# Editing a minibinder against an ArsR family regulator

The starting design is a 66-residue minibinder with four helices, set against a mostly helical surface of an ArsR family transcriptional regulator from Halobacteria. None of these binders has been made or tested, and their structures and binding effects are all predictions.

Target sequence, possibly one domain of the protein: MDEAKRGVEAWKEHTTAFDRVRSIAEAVDRPRTAKYIAAEAAVSQTTAHEHLKRLAEMDVIRAVDGEDATRYEPDPLYARFRALRRLITDHDHEELLELKSDLQEQIEEFQEQYEVGSPETLREQAAETETAEETREYRKDASDWELALYHLSIANDAINNYREYADLDNRLHA

Starting design: MSWKEFFKSRSEWNDIAEQFYEQIKPIPDKEDRKAILNGLLHIFEGHDDGTSQVEQLEALLEYLTS

This is the structural model for those sequences.
């Protein structure tokens, strides 16, 4: 596809290899090898390996032992902290309360739809469904529910500690 | 309309979109920014479980074209 090729070439023209490796490594959905990340970031395997090692040393990503090679994935603590910082930077207290309410509503919708109390129970029900299509739907919704719970946890941290975090953010200008 | 205002009602959980937005926003040519996002969408649409990445990048593309 010419559009996709032009997109990658424009990306390479305007970014560094480090930027591309970092952004791909932070966006992978499961642990991936340096070879995989290099291909997606449009860099050599040697370059990807060098940058991934440094990113892991900085705790931006983490290295996980695979069967054949080291694999890399987003570091969950770094990702959580980055999400929290973004919430504090982009929202006032009232907006955070509104976000919390929206997340709670989404979670309640899952509970009502499936008549279960947790995404773990929903995944157990998925194993007992009659069709592959129904199984996939249950598993996808269980994953979306887990993500909503994760985001709610972060929003609660931001809400509960709002004054402290907002003060820290403002002190960057003192 | 700011990025924050645009995204407030669509998705508050846009860590992947924010990461790529920060990477492309200093690029002055808006057609280059759109081209980059379309290339990235193609990459992530080619993966079995890249749904969150695709959704976030689609929202960012919508923002840049609105």
């Amino acid at each position: 596809m010419d559009e996709a090729k032009r997109g990658v070439e424009a990306w390479k023209e305007h970014t560094t290899a480090f930027d591309r490796v970092r952004s791909i490594a932070e966006a992978v959905d499961r642990p991936r090898t340096a070879k995989y990340i290099a291909a997606e970031a449009a860099v050599s395997q040697t370059t990807a390996h060098e940058h991934l090692k440094r990113l892991a040393e900085m705790d931006v990503i983490r290295a996980v032992d695979g069967e054949d090679a080291t694999r890399y994935e987003p570091d969950p603590l770094y990702a959580r902290f980055r999400a929290l910082r973004r919430l504090i930077t982009d929202h006032d207290h009232e907006e955070l309360l509104e976000l919390k309410s929206d997340l709670q509503e989404q979670i309640e919708e899952f509970q009502e739809q499936y008549e279960v109390g947790s995404p773990e129970t929903l995944r157990e029900q998925a194993a007992e469904t009659e069709t592959a299509e129904e199984t996939r739907e249950y598993r996808k919704d269980a994953s979306d529910w887990e993500l909503a719970l994760y985001h709610l946890s972060i929003a609660n941290d931001a809400i509960n500690n709002y004054r402290e975090y907002a003060d820290l953010d403002n002190r960057l200008h003192a | 309309m700011s990025w924050k205002e645009f995204f407030k009602s669509r998705s508050e959980w846009n860590d992947i979109a924010e990461q790529f937005y920060e990477q492309i926003k200093p690029i002055p040519d808006k057609e280059d920014r759109k081209a980059i996002l379309n290339g990235l969408l193609h990459i992530f649409e080619g993966h079995d479980d890249g749904t969150s990445q695709v959704e976030q990048l689609e929202a960012l593309l919508e923002y840049l074209t609105s």

The binder's first helix and the following loop lie against target Leu87, Asp90, Glu95 and His151. Its second helix crosses target Ser23, and its third runs along target Ala10, Trp11 and His14 toward target Glu40.

Residues belong to the binder unless marked as the target's. Each mutant is made from, and compared with, the parent sequence, meaning the best design so far.

## 1. Glu18Asp

Q: Glu18, in helix 2, rests against target Arg86. What does shortening it with Glu18Asp do?

A: The modelled interaction is about the same, and the parent sequence stays. Asp18 only grazes the arginine, while Lys8 gains contacts with target Asp90 and His91, which may compensate.

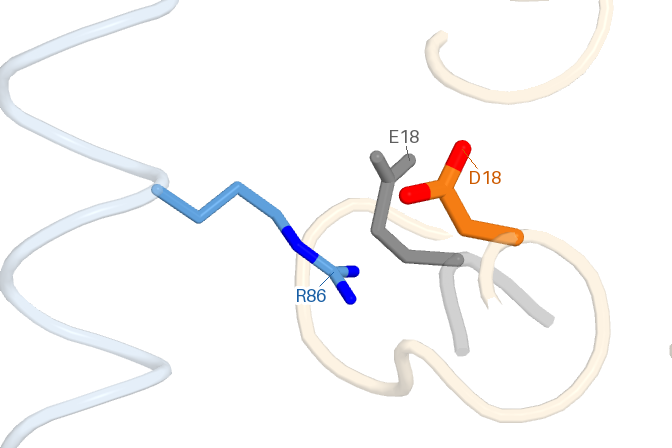
Glu18Asp beside target Arg86, with the old side chain gray, the new one orange and the target blue. Here and below, any dashes link polar atoms that lie close in one sampled model; the discussion ignores those that don't recur across predictions.

## 2. Asn14Met and Leu40Glu

Q: Loop residue Asn14 brushes target Arg86, and Leu40 in helix 3 lies against target Trp11. How do Asn14Met and Leu40Glu fare?

A: The modelled interaction gets far weaker. The binder cannot be placed reliably, so its new contacts are unknown. Burying a charge against the tryptophan is a plausible cause, although neither edit is isolated.

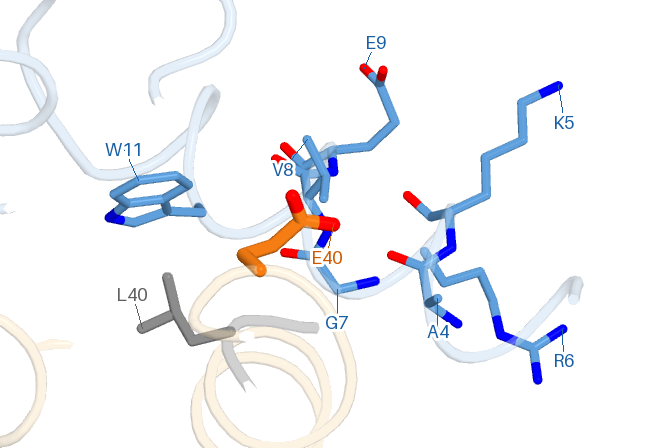
Leu40Glu laid onto the earlier design's pose, near target Gly7, Val8 and Trp11.

## 3. Trp13Ile and Leu40Phe

Q: Loop residue Trp13 sits against target Leu87 and His151, hydrogen-bonding to the latter, while Leu40 meets target Trp11. What follows from Trp13Ile with Leu40Phe?

A: A weaker modelled interaction. Both positions keep their packing partners, but isoleucine cannot supply the hydrogen bond. Gln23 also loses its bond to target Asp19, and Asp32 leaves target His14. New salt bridges elsewhere apparently fail to offset these losses.

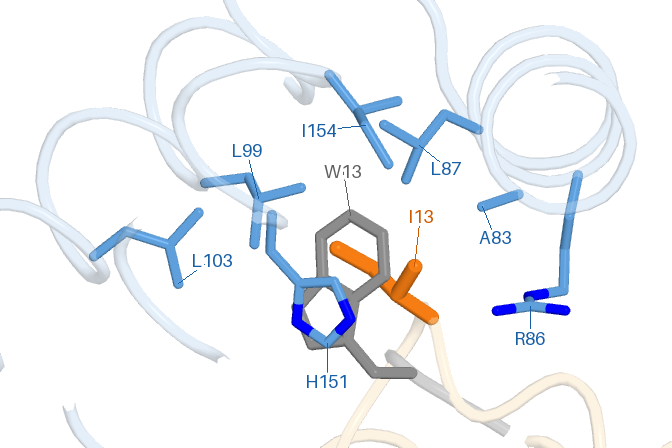
Trp13Ile among target Leu87, Leu99, Leu103 and His151.

## 4. Ile43Val

Q: Ile43, in helix 3, presses on target Glu40. Does removing one carbon with Ile43Val matter?

A: Yes, the modelled interaction weakens. Val43 still meets the glutamate, but His42 loses target Ala4, and Asp32 shifts from target His14 to target Ala10. The smaller side chain may let the helix settle differently.

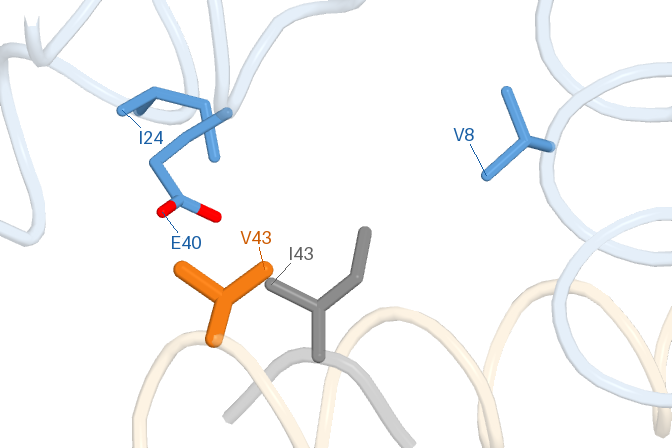
Ile43Val with target Val8, Ile24 and Glu40.

## 5. Lys8Gln and Ile27His

Q: Lys8 in helix 1 forms a salt bridge with target Glu95, and loop residue Ile27 leans on target His14. What happens with Lys8Gln and Ile27His?

A: The modelled interaction becomes much weaker. Gln8 merely skims target His91. His27 hydrogen-bonds to target His14, but Asp32 loses its hold there. Reduced contact at position 8 and competition for the histidine could both contribute.

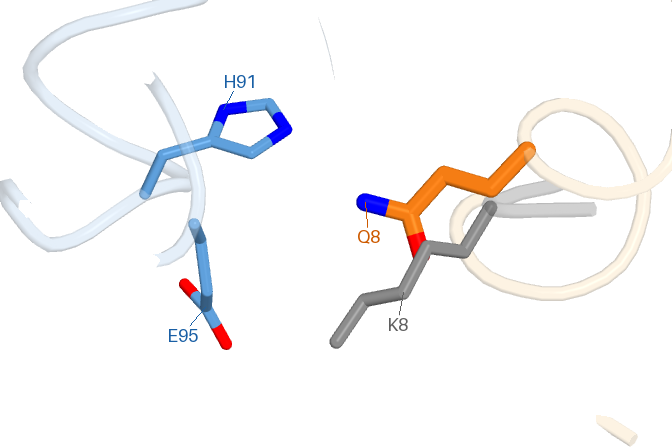
Lys8Gln near target His91 and Glu95.

## 6. Asp49Ile

Q: Loop residue Asp49 lies near another negative charge, target Asp29. What is the effect of Asp49Ile?

A: The modelled interaction gets weaker. The like-charge pairing disappears, yet Ile49 finds no lasting partner. Packing is lost between Ile43 and target Glu40, and between Asp32 and target His14. An exposed hydrophobic residue may unsettle the loop, but the contacts give no direct explanation.

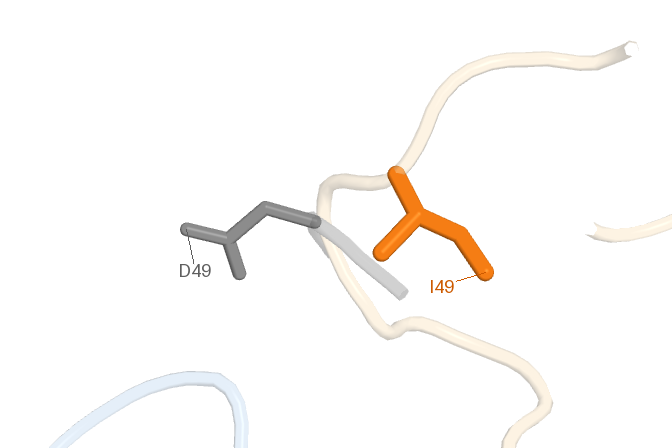
Asp49Ile, with the old binder laid onto the new pose and no target residue close enough to draw.

## 7. Asp32Leu and Phe44Trp

Q: In helix 3, Asp32 hydrogen-bonds to target His14 and Phe44 covers target Ala27. How does a mutant with Asp32Leu and Phe44Trp compare?

A: Its modelled interaction is weaker. Leu32 touches target Ala10 and His14, and Trp44 adds target Ile24. However, the hydrogen bond is gone, and Ile43 and His47 both leave target Glu40. The extra hydrophobic contact seems a poor trade.

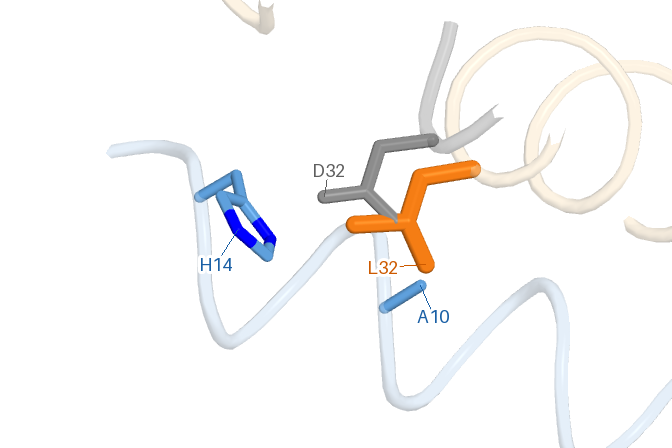
Asp32Leu beside target Ala10 and His14.

## 8. Glu12His

Q: Loop residue Glu12 hydrogen-bonds to target His91 and touches target Leu99. What does Glu12His change?

A: The modelled interaction holds about level, so the edit is not kept. His12 retains the leucine contact without the hydrogen bond, suggesting that this bond contributes little.

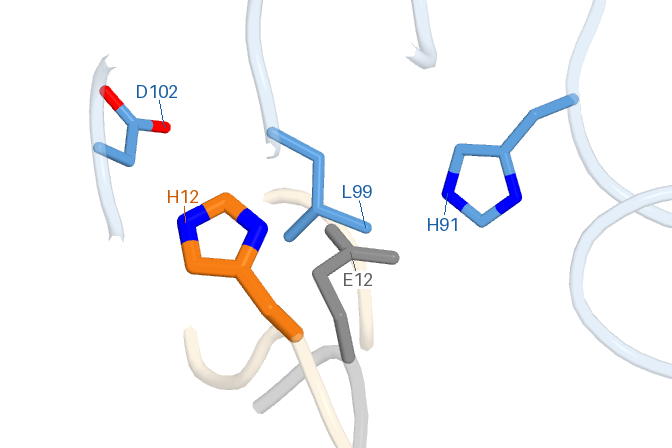
Glu12His with target His91, Leu99 and Asp102.

## 9. Ile27Val and Phe44Val

Q: Ile27 contacts target His14, and Phe44 contacts target Ala27. What if both shrink, through Ile27Val and Phe44Val?

A: The modelled interaction weakens. Val27 still reaches the histidine, but Val44 has no stable contact. Asp32 also loses target His14, and His47 loses target Glu40. Valine is probably too short to span the gap at position 44, though either edit may contribute.

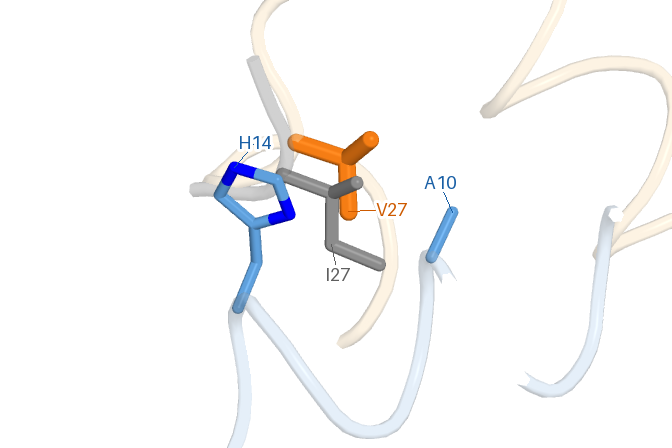
Ile27Val near target Ala10 and His14, with the old binder laid onto the new pose.

## 10. Ile27Phe and Asp32Glu

Q: Ile27 and Asp32 share target His14. What if both grow, through Ile27Phe and Asp32Glu?

A: The result is a weaker modelled interaction. Both keep their histidine contacts, but Glu32 lies near target Glu13, and Glu55 approaches target Asp144. Repulsion between these acids may explain the loss.

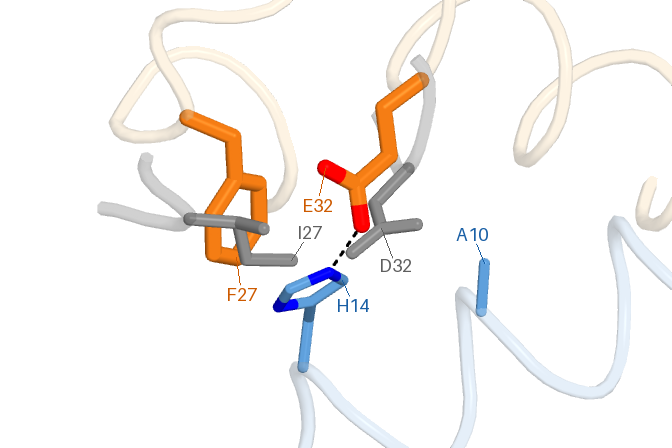
Asp32Glu and Ile27Phe beside target Ala10 and His14.

## 11. Phe44Met

Q: Phe44 holds its ring against target Ala27. How does the more flexible side chain of Phe44Met fare?

A: The modelled interaction gets weaker. Met44 only brushes target Ile24, while Gln23 loses its bond to target Asp19 and Asp32 leaves target His14. This single edit suggests that the phenyl ring helps seat the wider interface.

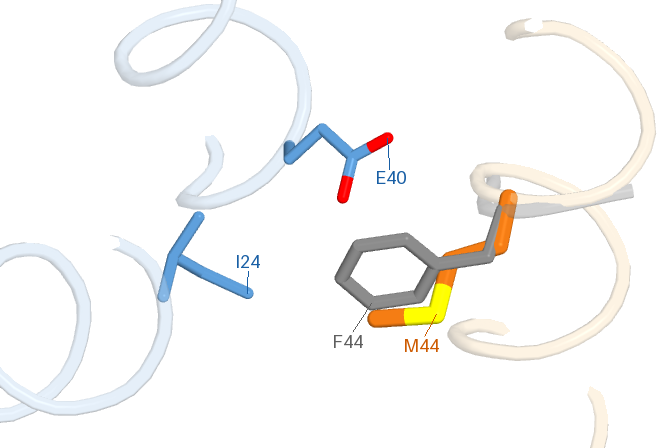
Phe44Met near target Ile24 and Glu40, with the old binder laid onto the new pose.

## 12. Gln19Phe and Ile27Thr

Q: Gln19 in helix 2 lightly contacts target Arg22, Ser23, Glu26 and Arg82, and Ile27 rests on target His14. What comes of Gln19Phe with Ile27Thr?

A: A far weaker modelled interaction, with no dependable placement of the binder. The rigid ring may crowd its site, or threonine may cover the histidine poorly. These possibilities cannot be separated.

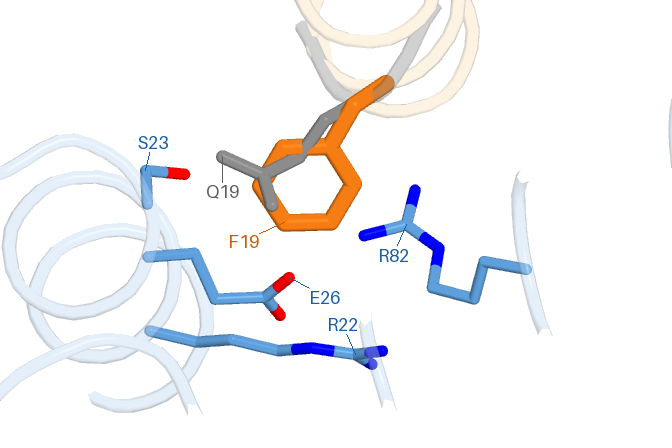
Gln19Phe with target Arg22, Ser23, Glu26 and Arg82.

## 13. Phe20Asn and His47Asn

Q: Phe20 in helix 2 lies over target Ser23, and loop residue His47 hydrogen-bonds to target Glu40. What do Phe20Asn and His47Asn do?

A: The modelled interaction weakens sharply, and no reliable bound arrangement emerges. Asparagine probably lacks the hydrophobic bulk for position 20, the reach for position 47, or both.

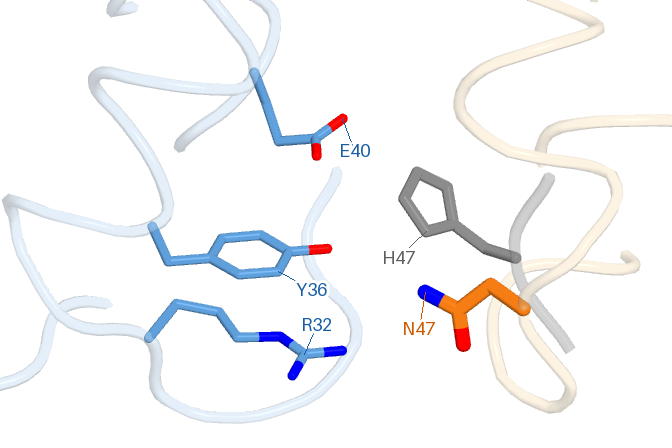
His47Asn with target Arg32, Tyr36 and Glu40.

## 14. Ile16Val and Gln19Ile

Q: In helix 2, Ile16 grazes target Ala27, and Gln19 skims target Arg22, Ser23, Glu26 and Arg82. How do Ile16Val and Gln19Ile fare?

A: The modelled interaction gets stronger, and both edits enter the parent sequence. Val16 settles on target Ala27, and Ile19 against target Ser23, Glu26 and Arg82. Compact branched side chains seem to fit this surface, where even charged residues offer carbon chains for packing. Neither edit can be credited alone.

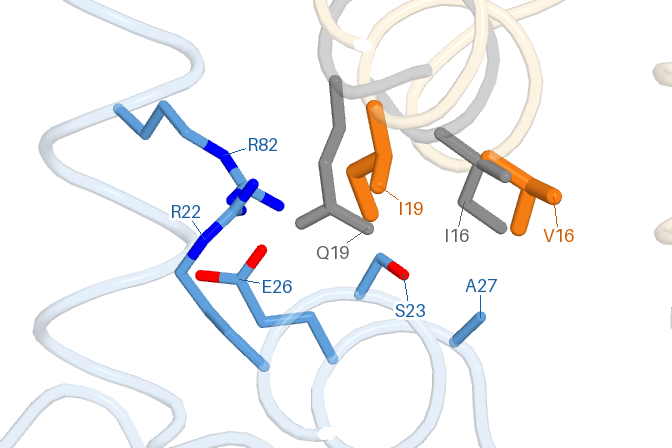
Gln19Ile and Ile16Val against target Ser23, Glu26, Ala27 and Arg82.

## 15. Glu18Asp

Q: Glu18 now both touches target Arg86 and forms a salt bridge with it. What does Glu18Asp do in this setting?

A: It leaves the modelled interaction essentially unchanged and is not carried forward. Asp18 gives up the packing but keeps the bridge, so length appears to matter little.

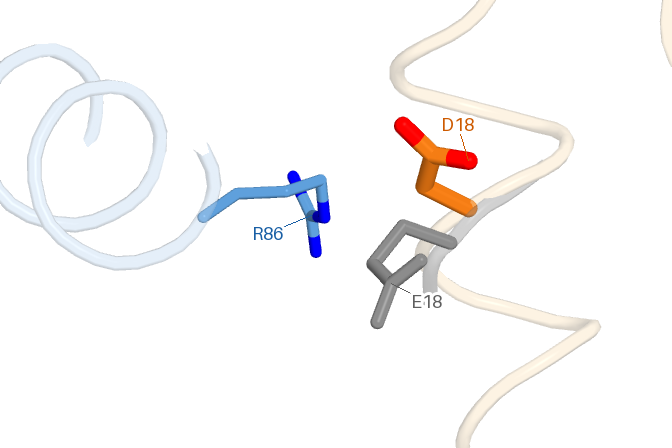
Glu18Asp next to target Arg86.

## 16. Asn38Lys and His47Arg

Q: In the current parent sequence, Asn38 of helix 3 just reaches target Glu3, and His47 hydrogen-bonds to target Tyr36. What follows from Asn38Lys and His47Arg?

A: The modelled interaction strengthens, and this mutant becomes the parent sequence. Lys38 forms a salt bridge with target Glu3. Arg47 forms another with target Glu40 and hydrogen-bonds to target Tyr36 and the backbone of target Ala27. Together, these long positive side chains probably outweigh the loss of Lys8's bridge to target Glu95.

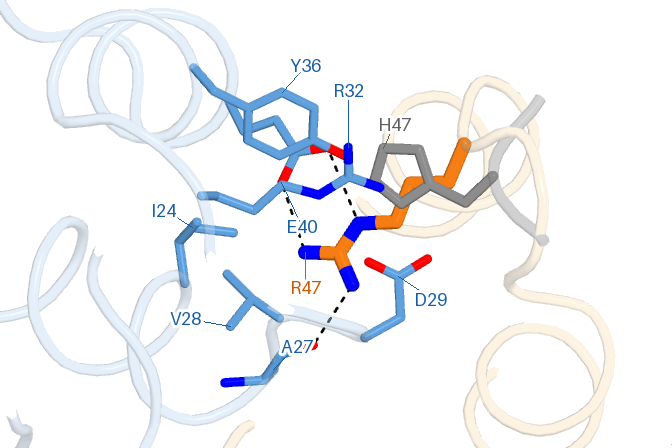
His47Arg among target Ala27, Tyr36 and Glu40.

## 17. Lys8Tyr

Q: Lys8 now makes only glancing contact with target Glu95. What is the effect of Lys8Tyr?

A: The modelled interaction gets stronger, so the edit joins the parent sequence. Tyr8 nestles among target Arg86, Leu87, Asp90 and His91, hydrogen-bonding to the aspartate. Phe7 also gains target Arg86, and Glu18 bridges to target Arg82. A broad ring with a polar tip likely fills this patch better than a mobile lysine.

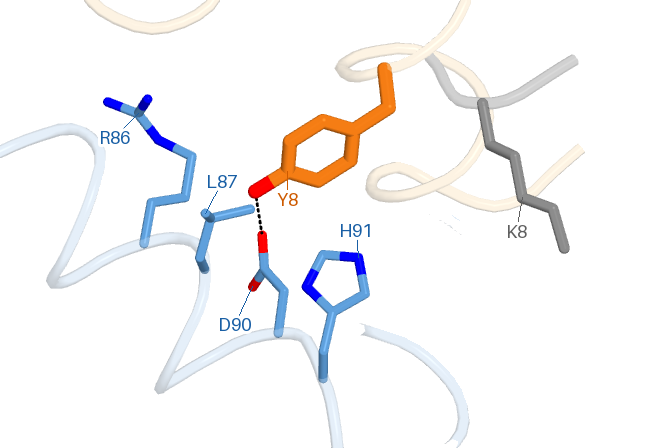
Lys8Tyr among target Arg86, Leu87, Asp90 and His91, with the old binder laid onto the new pose.

## 18. Glu18Asp and Ile43Met

Q: Glu18 pairs with target Arg82 and Arg86, while Ile43 lies against target Trp11 and Glu40. How do Glu18Asp and Ile43Met compare?

A: The modelled interaction is much the same, and neither edit is kept. Both new residues retain the same partners, presumably because they preserve charge and hydrophobic bulk, respectively.

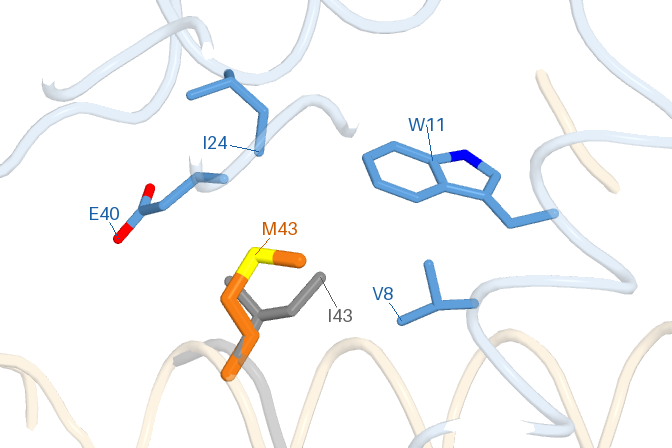
Ile43Met with target Val8, Trp11, Ile24 and Glu40.

## 19. Phe7Trp and Gln53Lys

Q: Phe7 in helix 1 rests on target Arg86, and Gln53 in helix 4 hydrogen-bonds to the backbone of target Ala27. What happens with Phe7Trp and Gln53Lys?

A: The modelled interaction gets weaker. Trp7 scarcely reaches the arginine. Lys53 touches target Ala27 and bridges to target Glu40, but Phe44 and Arg47 lose that alanine. Despite new packing nearby, the pair may disturb a site that is already well filled.

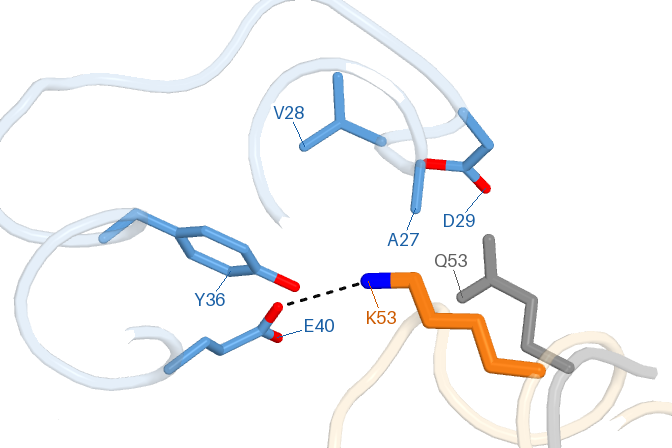
Gln53Lys near target Ala27, Tyr36 and Glu40.

## What this target wants

The best design is mutant 17, carrying Lys8Tyr, Ile16Val, Gln19Ile, Asn38Lys and His47Arg. Its modelled interaction is far stronger than the starting design's, and its interface is predicted with confidence.

Final sequence: MSWKEFFYSRSEWNDVAEIFYEQIKPIPDKEDRKAILKGLLHIFEGRDDGTSQVEQLEALLEYLTS

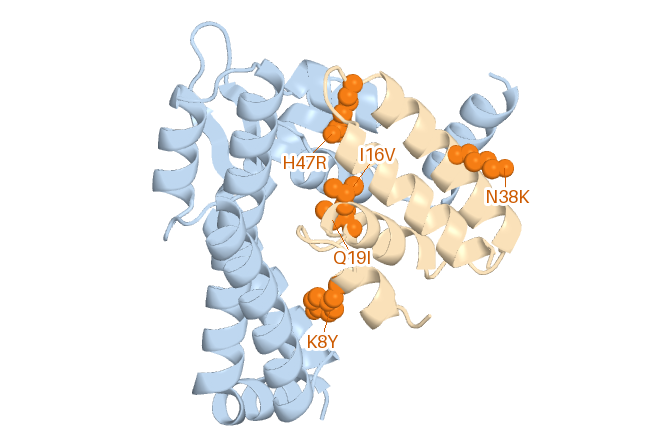
The final complex, with the target pale blue, the binder pale orange and side chains that differ from the start as orange spheres.

The predictions favor closely fitted hydrophobic side chains at the centre. Val16, Ile19, Phe20 and Phe44 cover the stretch from target Ser23 to target Ala27. Ile36, Leu40 and Ile43 surround target Trp11, to which Gln23 hydrogen-bonds. Ile27 and Asp32 hold target His14, and the aspartate's contact is lost in many mutants with weaker predicted binding.

Around target Leu87, they favor the aromatic rings of Tyr8 and Trp13. They also favor complementary charges: Lys38 and Arg47, introduced together, face target Glu3 and Glu40, while either acid at position 18 suits target Arg82 and Arg86.

The predictions argue against valine at 43, methionine at 44 and isoleucine at 49. Paired edits warn, less conclusively, against a charge at 40, a small polar residue at 20, a bulky ring at 19, and replacing Trp13, Ile27 or Asp32. New contacts appear most useful where they tighten a loose patch while leaving the central packing in place.